Designing a minibinder for a Paenibacillus adenylation domain protein

The target is an amino acid adenylation domain-containing protein from Paenibacillus, possibly just one domain of it.

Target sequence: DGSIEYLGRIDHQVKIRGYRIELGEVEAQLLTVDGIQKAVVTAWENEDGHKDLCAYIVASESMSLPELRNALQPKLPDYMIPTYVVQLDRFP

Our starting binder, a helical chain of 78 residues: QSLFEELREFAYEVYKVFRRKAEESGSPEKARIMEKKFRDFMKEQTRKAETEKDPEKIYNDFMNGLPKLTPIFFKLLQ

The site spans the target's helical Ile4 and Leu7, strands bearing Thr42, Trp44, Tyr56 and Tyr84 through Leu88, and a loop from Arg90 to Pro92. Every structure and binding outcome here comes from computation, not measurement. All edits are to the binder, and each design is compared with the reference, the best so far.

1. We put lysine in place of Leu7, histidine in place of Phe10 and proline in place of Glu56. Leu7 touches the target's Ile4, Phe10 nestles among its Ile4, Tyr56, Leu88, Phe91 and Pro92, and Glu56 grazes its Ile10 and His12. Which way would binding move? Sharply downward, by prediction, and no reliable complex emerges. Polar groups in greasy surroundings or proline in a helix could be responsible, but we cannot separate them.

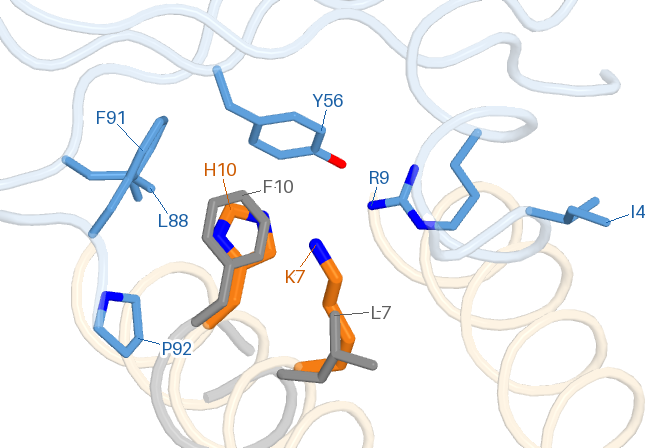
Histidine in place of Phe10 and lysine in place of Leu7 near the target's Ile4, Tyr56 and Phe91, with old side chains gray, new ones orange and target residues blue. Throughout, dashed lines are the polar contacts of just the one model drawn; the text follows the consensus of the predictions, so the two can differ.

2. Take valine in place of Glu6, which touches the target's Ile4 and hydrogen-bonds to its Ser3 backbone. Is this predicted to be the better binder? No, it is comparable. Valine meets the target's Leu7 and Pro92 instead, perhaps an even trade.

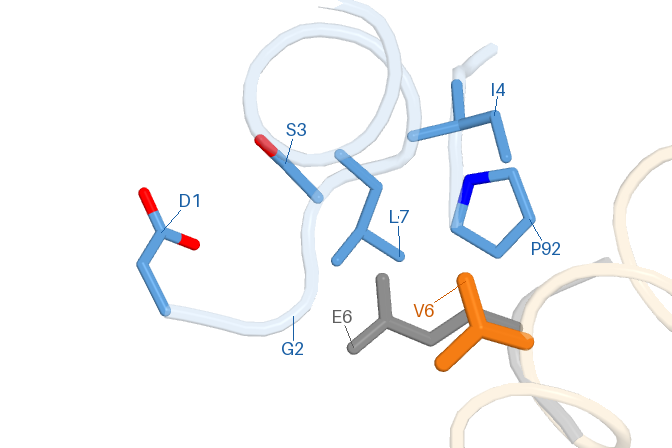
Valine in place of Glu6, near the target's Ser3, Ile4, Leu7 and Pro92.

3. Would tyrosine in place of Phe10, in that hydrophobic cluster around the target's Phe91, mature affinity? No, predicted affinity falls steeply, and the binder finds no dependable placement. Only a hydroxyl is added, so the pocket probably lacks room or a partner for it.

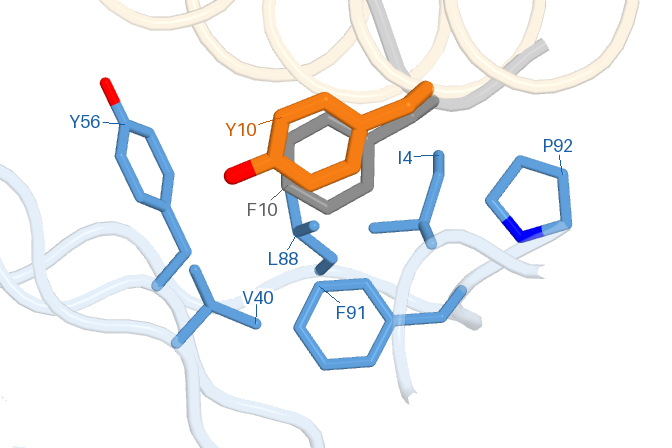
Tyrosine in place of Phe10, among the target's Ile4, Tyr56, Leu88 and Phe91.

4. Suppose we put tyrosine in place of Glu13, valine in place of Leu66 and arginine in place of Lys75. Glu13 touches the target's Leu88 and forms a salt bridge with its Arg90, Leu66 rests on its Tyr56, and Lys75 pairs with its Glu47. Where would binding go? Probably nowhere, the model says. Tyr13 hydrogen-bonds to the target's Arg90 and reaches its Phe91 and Pro92, Val66 keeps the same partner, and Arg75 only brushes the glutamate. New packing may offset the lost salt bridges.

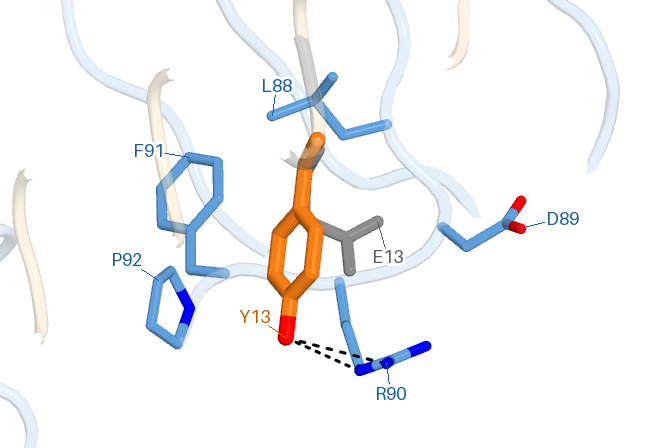
Tyrosine in place of Glu13, beside the target's Leu88, Arg90 and Pro92.

5. Is a design with leucine in place of Pro67, which lies against the target's Trp44, predicted to bind better? No, worse. Leucine additionally reaches the target's Thr42 and Ala43, but the binder's Tyr59 and Asn60 lose the target's His12, and its Met63 leaves Thr42. The extra bulk plausibly shifts the helix.

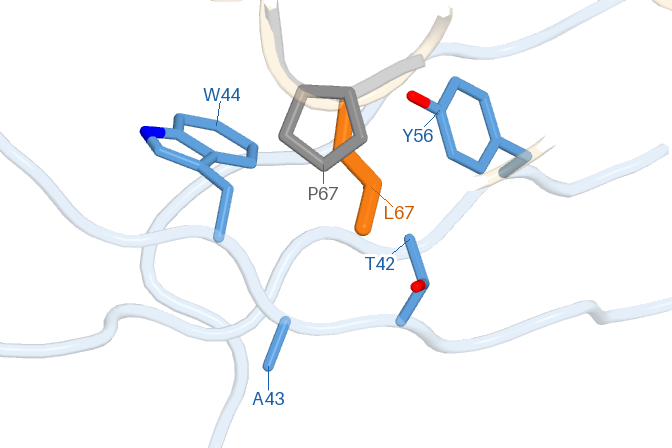
Leucine in place of Pro67, against the target's Thr42, Ala43 and Trp44.

6. Would valine in place of Glu13, the partner of the target's Arg90 and Leu88, raise affinity? No, it is predicted to erode it. Valine keeps only Leu88, and the binder's Arg20 loses its salt bridge to the target's Asp89. That bridge also disappears with tyrosine here, so losing hold of Arg90 seems the likelier cause.

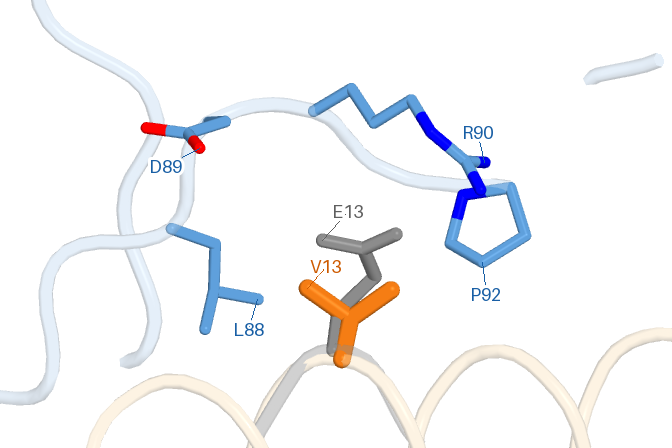
Valine in place of Glu13, near the target's Leu88, Asp89 and Arg90.

7. Now consider valine in place of Tyr59, whose ring covers the target's Ile4, Leu7, Gly8 and His12. Which direction does binding take? Downward, in the prediction. Valine reaches only the target's Leu7, and the binder's first helix loses some neighboring contacts. A small side chain apparently cannot cover this patch.

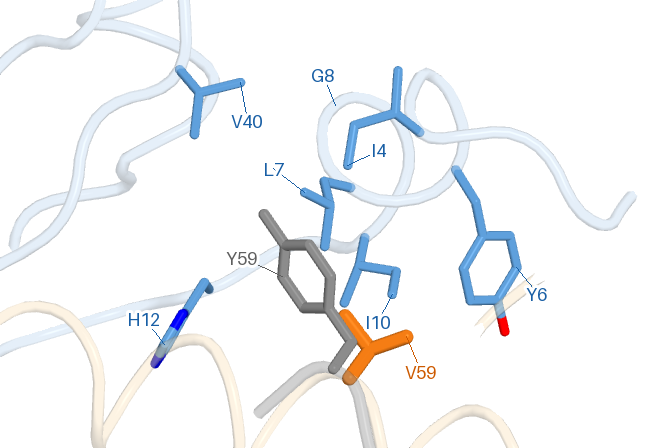
Valine in place of Tyr59, facing the target's Ile4, Leu7, Gly8 and His12.

8. Try tyrosine in place of Phe74, which contacts the target's Trp44, Tyr84 and Val86. Is the model's verdict a better binder? Yes, and it becomes the reference. The ring keeps only the target's Tyr84, while the binder's Met63 gains a backbone hydrogen bond to the target's Thr42 and packing against its Tyr56. Polar contacts from the binder's Thr70 and Lys75 are lost, but the helix may sit better overall.

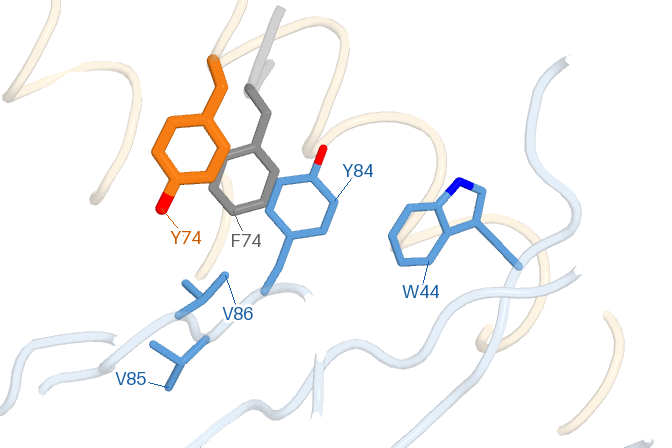
Tyrosine in place of Phe74, by the target's Trp44, Tyr84, Val85 and Val86.

9. Does valine in place of Asn64, which skims the target's Thr42, Ala43 and Trp44, count as affinity maturation? No, computed affinity stays flat. Valine skims the same residues, presumably too lightly to matter.

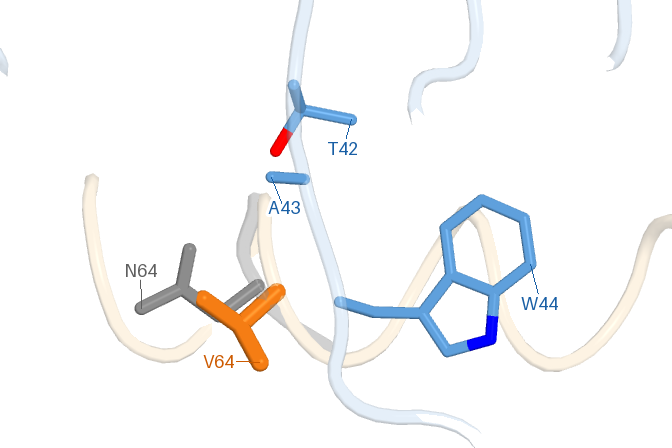
Valine in place of Asn64, near the target's Thr42, Ala43 and Trp44.

10. If the reference acquires alanine in place of Pro71, which leans on the target's Trp44 and Tyr84, how does binding respond? It is predicted to rise, so we carry this edit forward. Alanine keeps those partners, and the binder's Thr70 regains a hydrogen bond to the target's Tyr56. Restoring the backbone NH that proline lacks may let the helix settle.

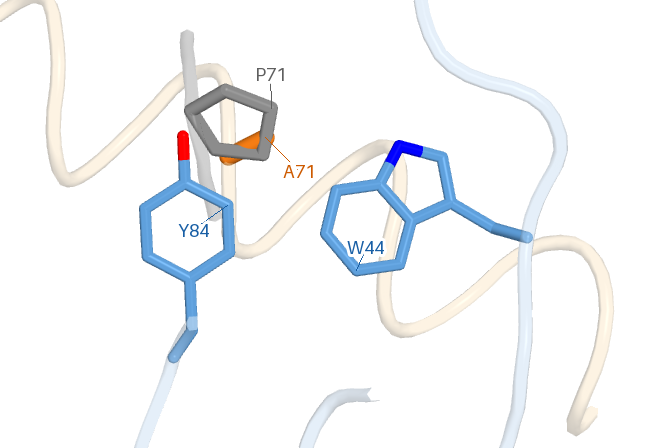
Alanine in place of Pro71, against the target's Trp44 and Tyr84.

11. Is leucine in place of Phe10, still in its hydrophobic pocket, expected to give tighter binding? No, the result is comparable. Leucine retains only the target's Phe91 and Pro92, while the binder's Leu66 gains a backbone hydrogen bond to the target's Tyr56. Being nonpolar seems to matter more here than being aromatic.

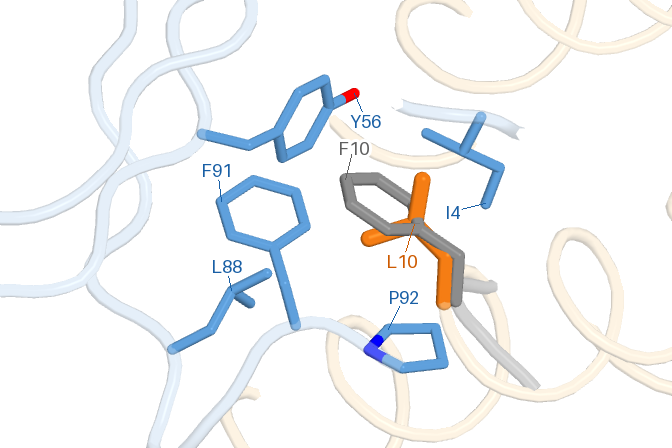
Leucine in place of Phe10, among the target's Tyr56, Leu88, Phe91 and Pro92.

12. Would aspartate in place of Glu6, next to the target's Ser3 and Ile4, improve affinity? No, predicted affinity holds level. Aspartate still touches Ile4, but drops the hydrogen bond and lies near the target's like-charged Asp1. That bond again appears dispensable.

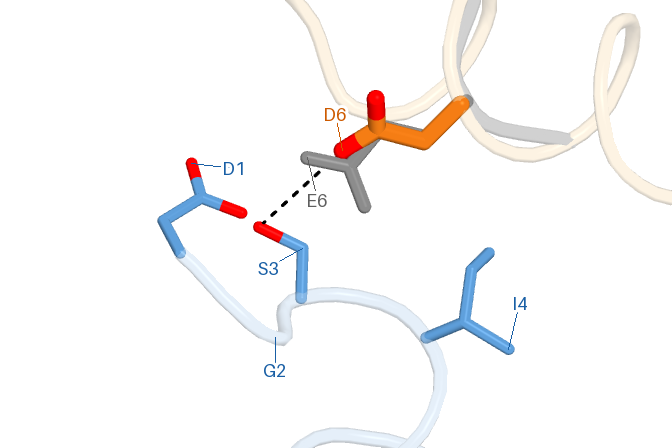
Aspartate in place of Glu6, near the target's Asp1, Ser3 and Ile4.

13. With asparagine in place of Glu56, which hardly reaches the target's Ile10 and His12, where does binding head? The prediction stays put. Asparagine merely grazes the target's Leu7, so the charge probably contributes little.

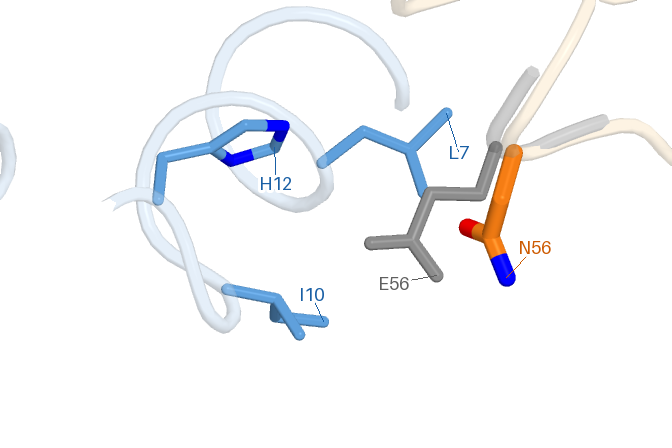
Asparagine in place of Glu56, near the target's Leu7, Ile10 and His12.

14. Does leucine in place of that same lightly engaged Glu56 make a better binder? No, it is predicted to be similar. Leucine only brushes the target's Leu7, Ile10 and His12, and seems too distant to bury much surface.

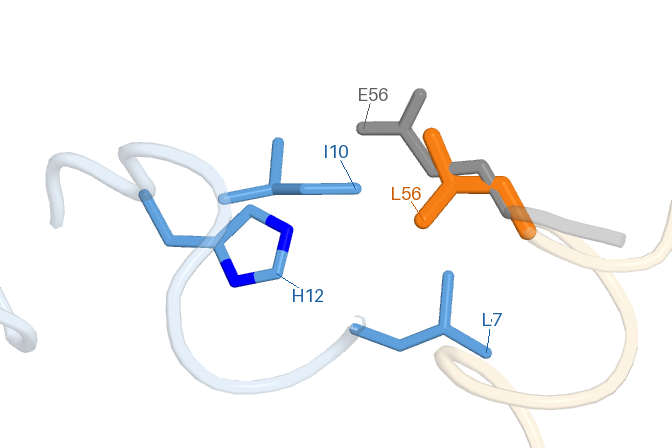
Leucine in place of Glu56, near the target's Leu7, Ile10 and His12.

15. Combine isoleucine in place of Glu6, glycine in place of Pro67 and arginine in place of Lys68. Glu6 meets the target's Ser3 and Ile4, Pro67 now touches its Thr42, Trp44 and Cys54, and Lys68 lies on its Trp44. Does affinity mature? Yes, by prediction, and this becomes the reference. Ile6 packs against the target's Gly2, Ile4 and Leu7, Gly67 makes little contact, and Arg68 stays on the tryptophan. The binder's Leu66 gains a backbone hydrogen bond to the target's Tyr56. Added hydrophobic packing or a closer-fitting helix could explain this, but no edit earns the credit alone.

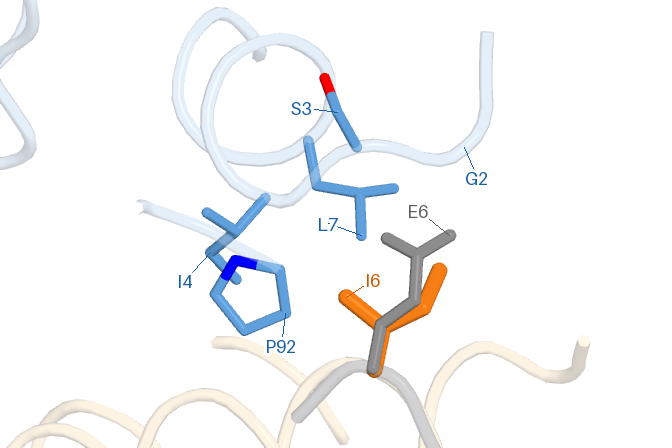
Isoleucine in place of Glu6, beside the target's Gly2, Ile4 and Leu7.

16. What happens to binding with arginine in place of Glu29, a second-helix residue with no lasting target contact? The model shows little movement. Arginine makes no lasting contact either, so the charge reversal is probably too remote to matter.

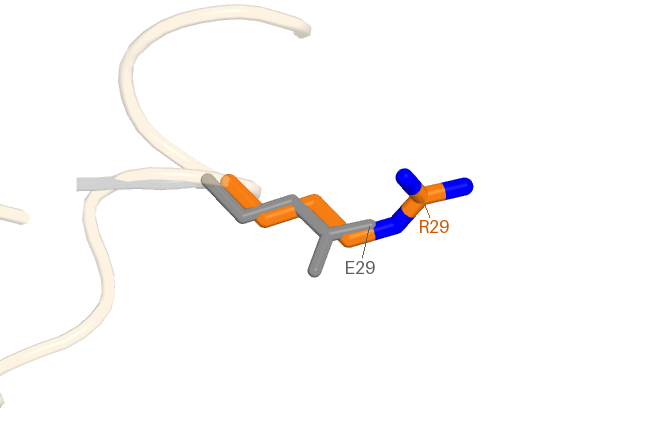
Arginine in place of Glu29, with no target residue close enough to draw.

17. Next come isoleucine in place of Glu13, lysine in place of Phe18 and alanine in place of Asn60. Glu13 now engages the target's Arg90 and Pro92, Phe18 touches its Val86, and Asn60 grazes its His12. Is stronger binding predicted? No, about the same. Ile13 rests on the target's Leu88 and Arg90, Lys18 keeps its Val86, and Ala60 loses touch. The binder's Glu9 takes over the salt bridge to Arg90, which may compensate.

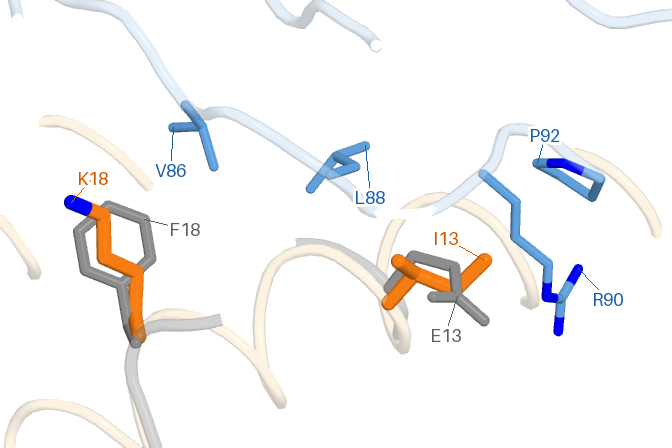
Isoleucine in place of Glu13 and lysine in place of Phe18, by the target's Val86, Leu88 and Arg90.

18. Would proline in place of Asn60, at the fringe of the target's His12, be a maturing edit? No, modelled affinity is essentially unchanged. Proline grazes the same histidine, and the contacts do not explain why the helix tolerates it.

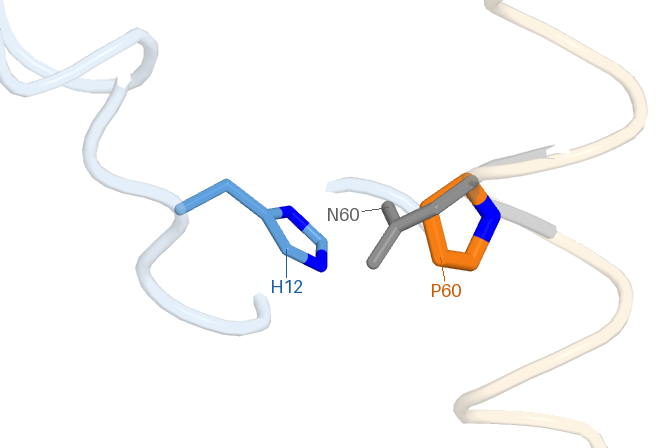
Proline in place of Asn60, near the target's His12.

The best overall is design 15, which carries Ile6, Gly67, Arg68, Ala71 and Tyr74. Its interface is modelled with confidence, and it is predicted to bind far better than the start.

Its sequence: QSLFEILREFAYEVYKVFRRKAEESGSPEKARIMEKKFRDFMKEQTRKAETEKDPEKIYNDFMNGLGRLTAIFYKLLQ

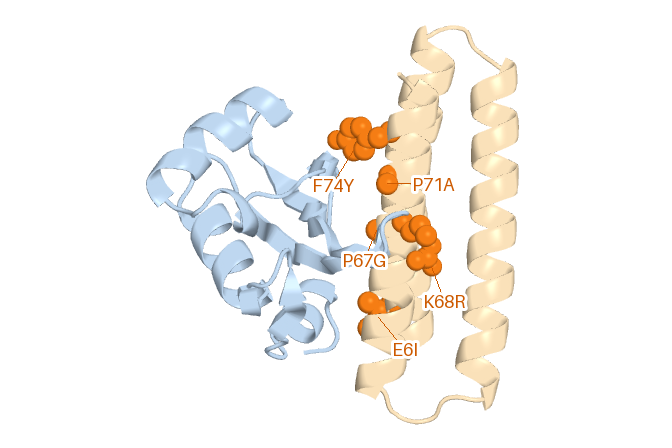
The whole final complex, with the target pale blue, the binder pale orange and side chains that differ from the start as orange spheres.

So what does this target want? On the binder's first helix, the predictions favor a nonpolar residue at position 10, phenylalanine or leucine, and argue strongly against tyrosine there. Position 13 does best when it reaches the target's Arg90, which valine fails to do. Position 6 is tolerant, with isoleucine in the best combination.

On the third helix, they favor a broad ring at 59 over valine, covering the target's Ile4, Leu7 and Gly8. Facing the target's Trp44, they favor small residues, alanine at 71 and perhaps glycine at 67, and disfavor leucine at 67. In the best model, the binder's Met63 and Leu66 hydrogen-bond through their backbones to the target's Thr42 and Tyr56. Tyrosine is preferred at 74, where it ends up against the target's Tyr84 and hydrogen-bonded to its Val85 backbone. The edits tried at binder positions 29, 56, 60 and 64 bring no predicted gain.